# Mutating an antibody against a YodL-like protein

The target is the YodL-like protein of Falsibacillus pallidus.

Target sequence: MALMEKLKIRRALEKEMDLTLFQTPEYGQEKGYSQVYRTIISSRSHEEALNYLFKKFSVPDLMPKEFEGRFMGTGDIVLIDEYRGGQHYFQLKSGGWKKINRVHLR

Starting antibody Fv, with heavy (H:) and light (L:) chains each numbered sequentially: VH: EVQLVESGGGLVQPKGSLKLSCAASGFTFSDYSMNWVRQAPGKGLEWVARILRKSKSYATYYADSVKDRFTISRDDSQSMLYLQMNNLKTEDTAMYYCVRDSIIREGIFEFVVSEYWGQGTLVTVSA VL: DIQMTQSTSSLSASLGDRVTISCRASQDIYNFLNWYQQKPDGTVKVLIYYASNLHSGVPSRFSGSGSGTDYSLTISNLEQEDIATYFCQQNFGDSYTFGGGTKLEIK

Structure prediction before any mutation:
């Protein structure tokens, strides 16, 4: 497949995703989630979007200037809102991201 | 064209102090995070400290071995990086390198590497 | 701080050989690992970033692999210019840590 055709296919597969990161105040808590970051990106998949957030919040150089939350870790929850494609919740586990059906973030 | 030139090294006694400088040129200094990395004679590399770029509010981070004794700072108007070293110990003897990080961008992803290194300045801590 | 261990401090090999240099982290670093080459004159270059990505201008005979706590640098078809000391570096979180280095000599 020619390079220009591959680039066109990648752009056609990208979709706007509204990403929301939820954290508890301290690592290991089961309750007390709050929204700590929200952004809109163009991504080809949920996996790509989740990796984007994980990398962004694992390195100080890449974190938003005024972000005062903690590094991303096990237990953190990401909402991916695809608008017409629905809302998808993922929780970070030791083996990677796991899709969860519904989470009450209180 | 990126150039990093360290200075201020020398012989100092234990418990003494020394301040290192690094003059940077060939890039917009305020856009880059900076590090000090040291190498004891015949030994490996040891990261010492870093100070983030202006857009990250100049946050600082230190290796455990130097916390509370060393202070990293920068003056973006003069394109200078500094390392204030207090309460020096013989194990601080090393060549000290000024190091600029770079961000590699691939699509939406970004990666940090320690890309540009100065020639180093030698610090010897000996009674 | 995260400890990084390169268990082999020096390695001797012949031109054309393939060598593998190991690096182990004291905790999961999630592929936040870079490889650097320090030439005998002291100059340092980036080889690999994020465990397996080849930095621009680096020959394809260099490759990186691994995950979790265990990482490797492989150099295929060794050339004279590969005489150097190789360091891994983790950059996960708020600290950097280098491995102790592996000095490569060619017979």
């Amino acid at each position: 497949m020619a390079l220009m055709e591959k680039l066109k296919i990648r752009r056609a597969l990208e979709k706007e995703m509204d990403l929301t990161l939820f954290q508890t105040p301290e690592y290991g808590q089961e309750k007390g989630y709050s929204q700590v970051y929200r952004t809109i990106i163009s991504s080809r998949s949920h996996e790509e979007a989740l990796n984007y957030l994980f990398k962004k919040f694992s390195v100080p150089d890449l974190m938003p200037k005024e972000f005062e939350g903690r590094f991303m870790g096990t237990g953190d929850i990401v909402l991916i809102d695809e608008y017409r494609g629905g809302q998808h919740y993922f929780q970070l586990k030791s083996g990677g991201w796991k899709k969860i059906n519904r989470v009450h973030l209180r | 064209e990126v150039q990093l030139v360290e200075s201020g090294g020398g012989l100092v006694q234990p418990k003494g102090s020394l301040k290192l400088s690094c003059a940077a040129s060939g890039f917009t200094f305020s856009d880059y995070s900076m590090n000090w990395v040291r190498q004891a004679p015949g030994k490996g590399l040891e990261w010492v400290a870093r100070i983030l770029r202006k857009s990250k509010s100049y946050a600082t981070y230190y290796a455990d071995s130097v916390k509370d004794r060393f202070t990293i700072s920068r003056d973006d108007s003069q394109s200078m990086l500094y390392l204030q070293m207090n309460n020096l110990k013989t194990e601080d003897t090393a060549m000290y390198y000024c190091v600029r990080d770079s961000i590699i961008r691939e699509g939406i992803f970004e990666f940090v590497v320690s890309e540009y290194w100065g020639q180093g300045t030698l610090v010897t801590v000996s009674a | 701080d995260i400890q990084m261990t390169q268990s082999t401090s020096s390695l001797s090999a012949s031109l054309g050989d393939r060598v593998t240099i190991s690096c182990r982290a004291s905790q999961d670093i999630y592929n936040f690992l870079n490889w650097y080459q320090q030439k005998p004159d002291g100059t340092v270059k980036v080889l690999i970033y994020y465990a397996s990505n080849l930095h621009s201008g680096v020959p394809s005979r260099f490759s990186g692999s691994g995950s979790g706590t265990d990482y490797s640098l492989t150099i295929s078809n060794l050339e004279q210019e590969d005489i150097a000391t190789y360091f891994c570096q983790q950059n996960f979180g708020d600290s950097y840590t280098f491995g102790g280095g592996t000095k490569l000599e060619i017979k």

Every structure and outcome here is a computed prediction, not a laboratory measurement.

## 1. Mutant L:N31R

Q: Which label fits L:N31R, in CDR-L1: beneficial, detrimental or neutral?

A: Neutral, by prediction. Neither asparagine nor the longer, positively charged arginine keeps a steady contact with the target, so the new charge apparently finds no partner. The starting design remains the current lead.

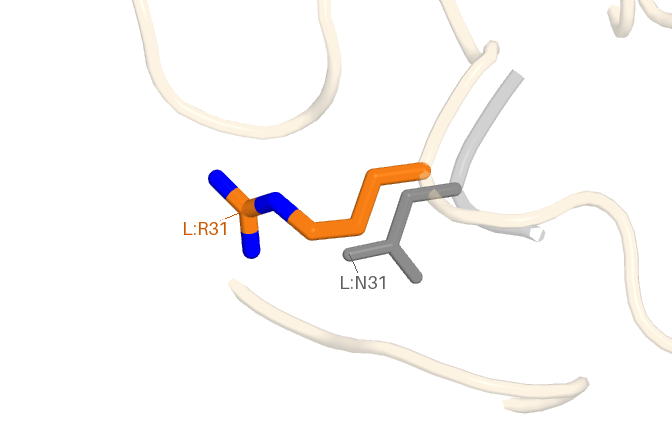
L:N31R has no target residue near enough to draw; close-ups show the old side chain in gray, the new in orange and target residues in blue. Each close-up shows one of several predicted models, with close polar atoms joined by dashes; the description keeps to bonds found in a majority of the models.

## 2. Mutant H:S33F

Q: Does H:S33F, in CDR-H1, weaken or strengthen the antibody's grip?

A: It greatly weakens the predicted grip. Serine hydrogen-bonds to target D61, whereas the mutant cannot be placed reliably on the target. Phenylalanine lacks the hydroxyl, and its ring probably crowds this polar site.

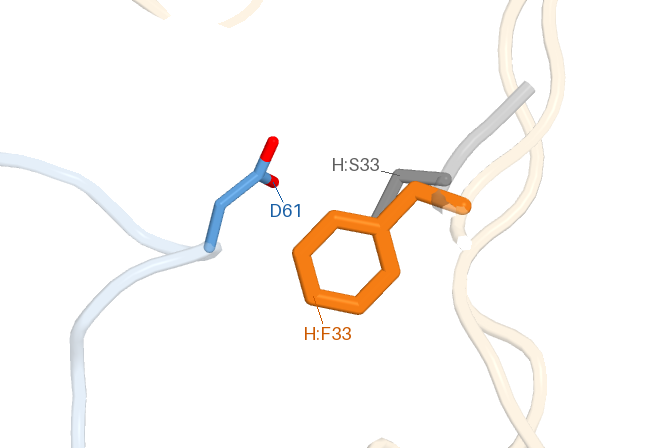
H:S33F is shown beside target D61.

## 3. Mutant L:G93Y

Q: Is the effect of L:G93Y, in CDR-L3, on predicted affinity enhancing, neutral or detrimental?

A: Strongly detrimental. The glycine backbone hydrogen-bonds to the backbone of target S58, and with tyrosine no dependable binding arrangement emerges. Such a close approach may leave no room for a large side chain.

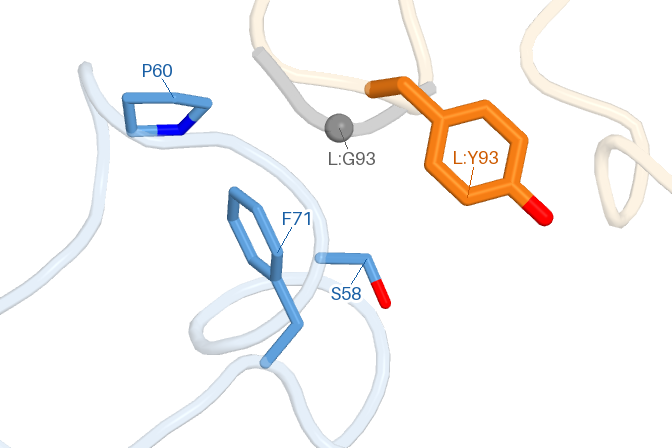
L:G93Y is laid onto the earlier design's pose, with target S58, P60 and F71.

## 4. Mutant H:K56F

Q: Does the CDR-H2 mutant H:K56F bind less well than the current lead?

A: Yes, it is predicted to bind far less well. Lysine donates a hydrogen bond to the backbone of M63, in a target loop. Phenylalanine cannot do this, which may be why the mutant's position on the target becomes uncertain.

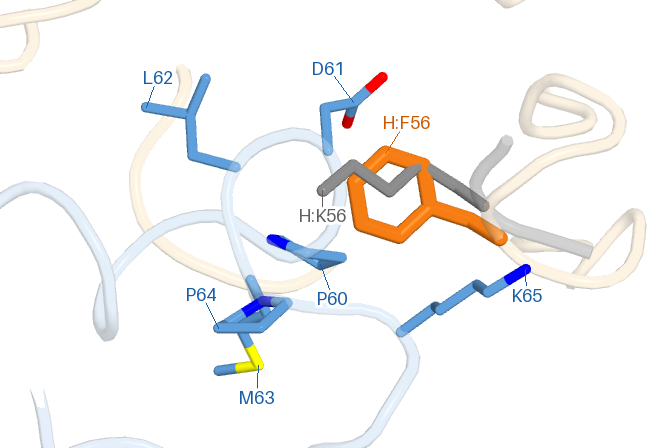
H:K56F is shown with target residues P60 through K65.

## 5. Mutant H:L52N

Q: True or false: the CDR-H2 mutant H:L52N would outperform the current lead.

A: False, it is expected to underperform by a wide margin. Leucine rests against target P60, while asparagine yields no trustworthy model of the complex. A polar amide is probably a poor partner for proline's nonpolar ring.

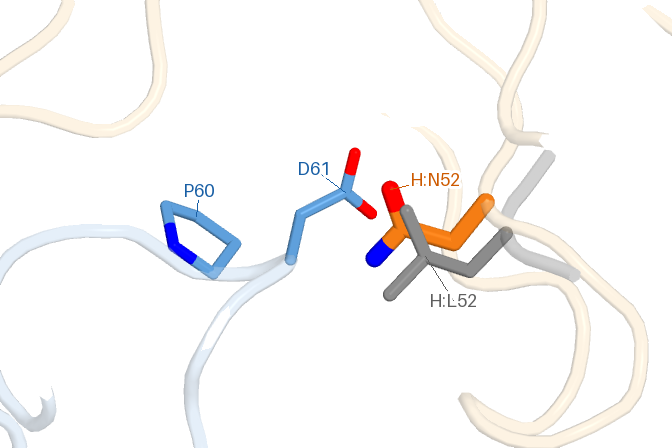
H:L52N is shown with target P60 and D61.

## 6. Mutant H:L52Y

Q: Suppose H:L52Y is introduced at the same position. What happens to binding?

A: Predicted binding decreases, though less than with asparagine. Leucine's contact with target P60 again gives way to an uncertain placement. Tyrosine offers nonpolar surface, but its larger, rigid ring may fit the space poorly.

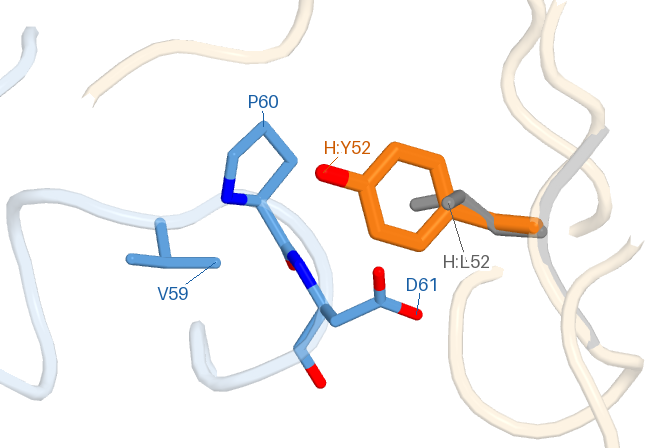
H:L52Y is laid onto the earlier design's pose, with target V59, P60 and D61.

## 7. Mutant L:F92I

Q: Which label fits L:F92I, in CDR-L3: beneficial, detrimental or neutral?

A: Beneficial, by prediction. Both side chains lie against target S58, so the contacts alone do not explain the gain. A smaller aliphatic group may sit more easily beside the backbone hydrogen bond made by L:G93. This mutant becomes the current lead.

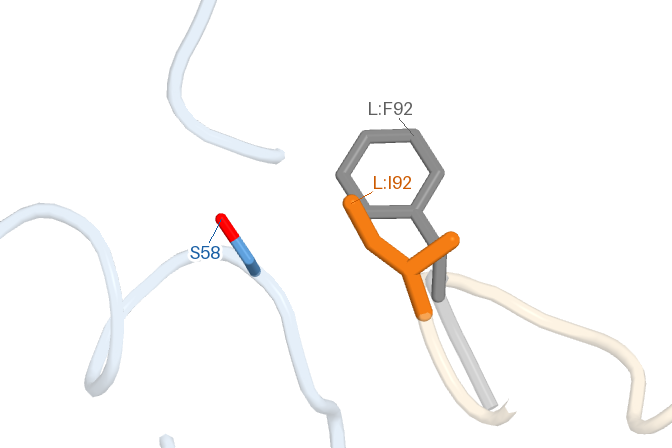
L:F92I is shown beside target S58.

## 8. Mutant L:F32S

Q: Does L:F32S, in CDR-L1, weaken or strengthen the current lead's grip?

A: It weakens the modelled grip. Phenylalanine spans target F54, K55, S58 and V59, while serine makes only a hydrogen bond to K55. Elsewhere, H:F109 loses contact with target K55, and L:D94 with target F71. The new bond seems too little to replace broad aromatic packing.

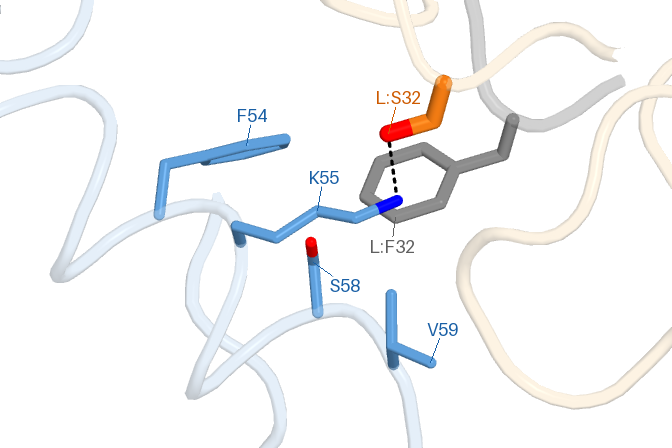
L:F32S is shown with target F54, K55, S58 and V59.

## 9. Mutant H:L52A

Q: Is the effect of H:L52A, in CDR-H2, on predicted affinity enhancing, neutral or detrimental?

A: Severely detrimental. In the current lead, leucine touches target P60 and D61; with alanine, the complex cannot be modelled reliably. Alanine is probably too short to reach them. Together with asparagine and tyrosine, it suggests that this site needs a medium-sized hydrophobic side chain.

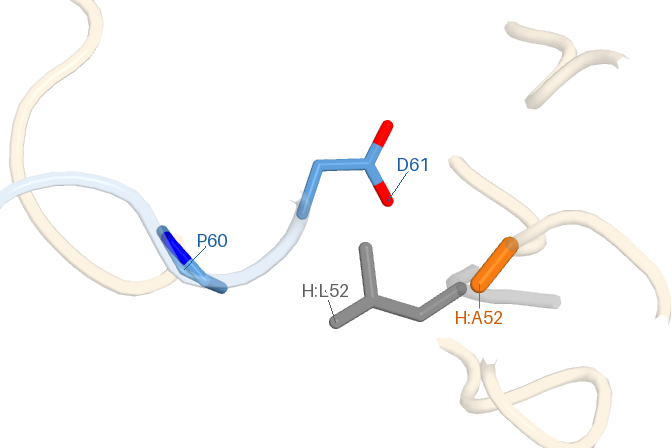
H:L52A is shown with target P60 and D61.

## 10. Mutant L:Y50L

Q: Does the CDR-L2 mutant L:Y50L bind less well than the current lead?

A: Yes, its computed binding is weaker. Tyrosine and leucine both contact target K55, so no lost partner explains the drop. A flat aromatic ring may suit lysine's long chain and positive charge better than leucine does.

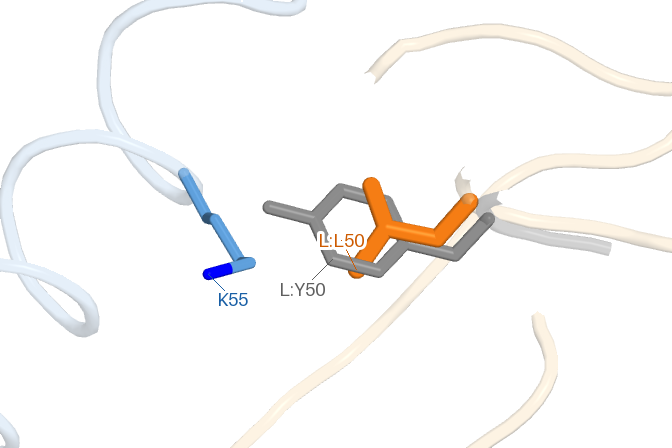
L:Y50L is shown beside target K55.

## 11. Mutant L:D94G

Q: True or false: the CDR-L3 mutant L:D94G would outperform the current lead.

A: True, it is predicted to bind better. Aspartate presses against target F71, whereas glycine only grazes P60 and F71. H:S33 also loses its hydrogen bond to target D61, and L:F32 its contact with target F54.

These losses do not explain an improvement. Glycine may relax the loop, or spare it from holding a charge against a nonpolar ring. The current lead now carries L:F92I + L:D94G.

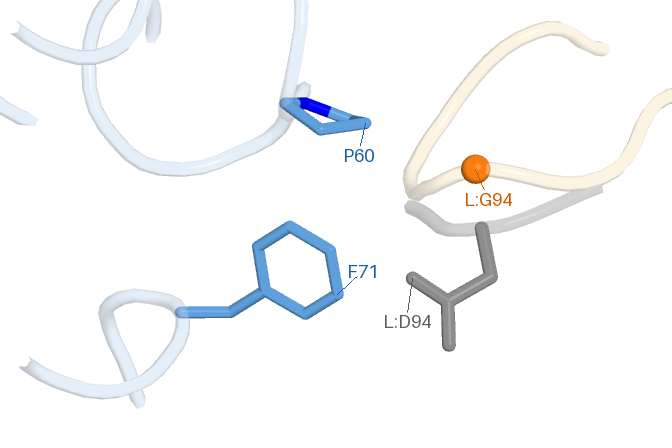
L:D94G is shown with target P60 and F71.

## 12. Mutant L:Y30I

Q: Suppose L:Y30I is introduced in CDR-L1. What happens to binding?

A: Expected binding decreases. Both residues meet F54 on a target helix, so the difference may lie in the quality of the fit, with tyrosine offering ring-to-ring packing that isoleucine cannot.

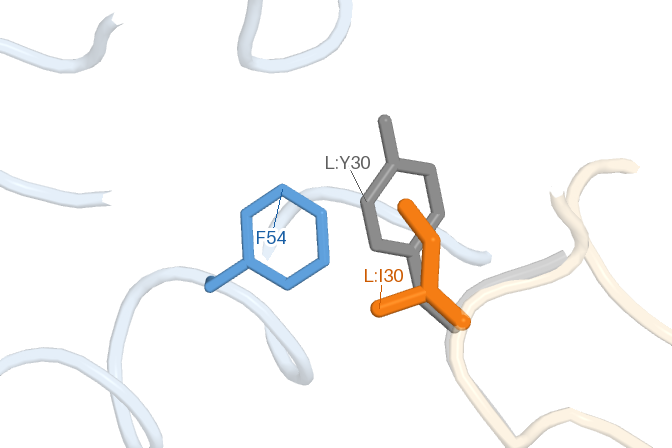
L:Y30I is shown beside target F54.

## 13. Mutant H:S55Q

Q: Which label fits H:S55Q, in CDR-H2: beneficial, detrimental or neutral?

A: Neutral, by prediction. Serine only brushes target K65, while the longer glutamine settles against it, and H:K56 gains a contact with target D61. Holding flexible side chains still may cost about as much as the contacts return. The mutation is not kept.

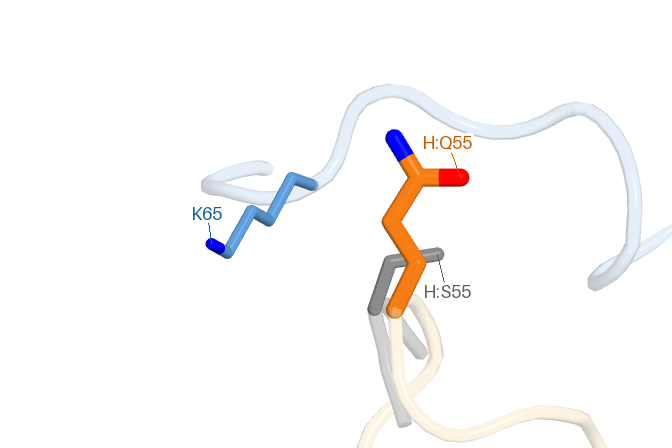
H:S55Q is shown beside target K65.

## 14. Mutant L:G94L

Q: Does L:G94L, in CDR-L3, weaken or strengthen the current lead's grip?

A: It sharply weakens the predicted grip. Leucine leans on target F71, which glycine hardly reaches. Target D61 gains a hydrogen bond from H:S33, packing from H:L52 and a salt bridge with H:R53, while losing contact with H:V112.

The contacts do not account for so large a drop. Since glycine beats both aspartate and leucine, the loop may need its backbone freedom or small size.

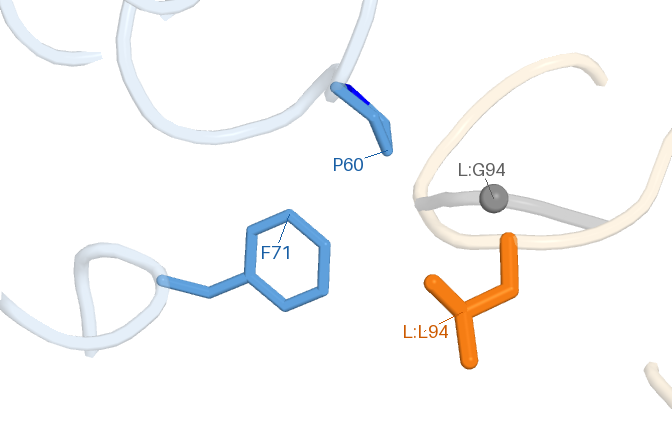
L:G94L is shown with target P60 and F71.

## 15. Mutant L:I92L

Q: Is the effect of L:I92L, in CDR-L3, on predicted affinity enhancing, neutral or detrimental?

A: Neutral. Isoleucine sits against target S58, while leucine only skims S58 and V59. Either aliphatic shape seems acceptable, suggesting that close packing matters little here. The current lead keeps isoleucine.

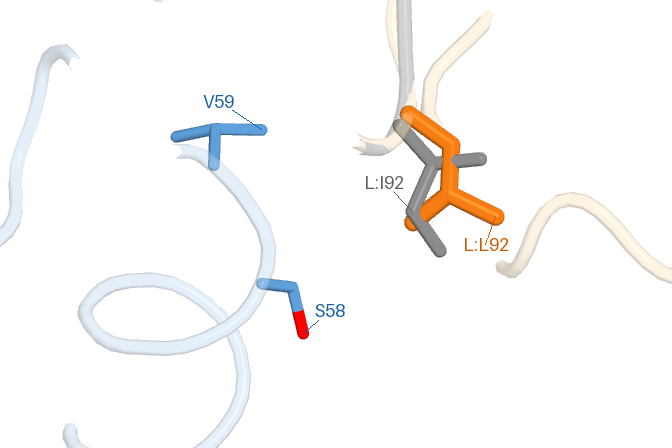
L:I92L is shown with target S58 and V59.

## What the target wants from a binder

The best design is L:F92I + L:D94G, predicted to bind far better than the starting antibody.

Final sequence: VH: EVQLVESGGGLVQPKGSLKLSCAASGFTFSDYSMNWVRQAPGKGLEWVARILRKSKSYATYYADSVKDRFTISRDDSQSMLYLQMNNLKTEDTAMYYCVRDSIIREGIFEFVVSEYWGQGTLVTVSA VL: DIQMTQSTSSLSASLGDRVTISCRASQDIYNFLNWYQQKPDGTVKVLIYYASNLHSGVPSRFSGSGSGTDYSLTISNLEQEDIATYFCQQNIGGSYTFGGGTKLEIK

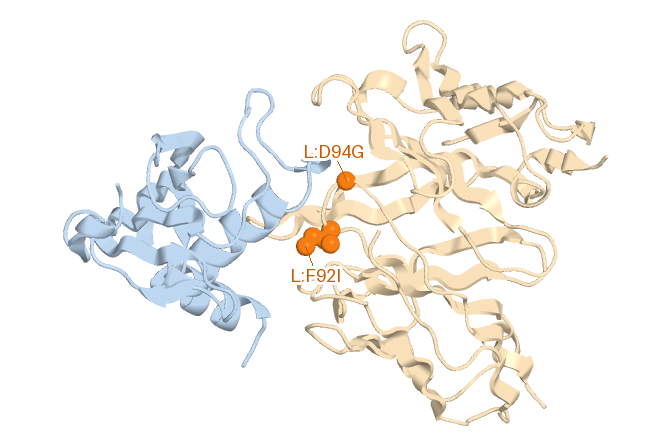
The final complex shows the target in pale blue and the antibody in pale orange, with changed side chains as orange spheres.

Around target P60 and D61, the predictions favor a medium-sized hydrophobic residue at H:L52, a small side chain at H:S33 and a hydrogen-bond donor at H:K56 for the nearby target M63 backbone. The best design lacks the H:S33 hydrogen bond, so size may matter more there than bonding.

Other heavy-chain contacts remain untested by mutation. H:R50 forms a salt bridge with target D61, H:Y61 meets target P60, and CDR-H3 covers target E48, N51, Y52, K55, D61 and L62, mostly with hydrophobic side chains.

Along target F54 to V59, the predictions favor aromatic rings at L:Y30, L:F32 and L:Y50. In CDR-L3 they favor isoleucine or leucine at L:92 and glycine at L:93 and L:94, with the L:93 backbone bonded to target S58.

They disfavor added bulk at H:33, L:93 or L:94, phenylalanine at H:56, a polar, tiny or oversized residue at H:52, and removal of the CDR-L1 and CDR-L2 rings. Extra contacts alone do not ensure better predicted binding.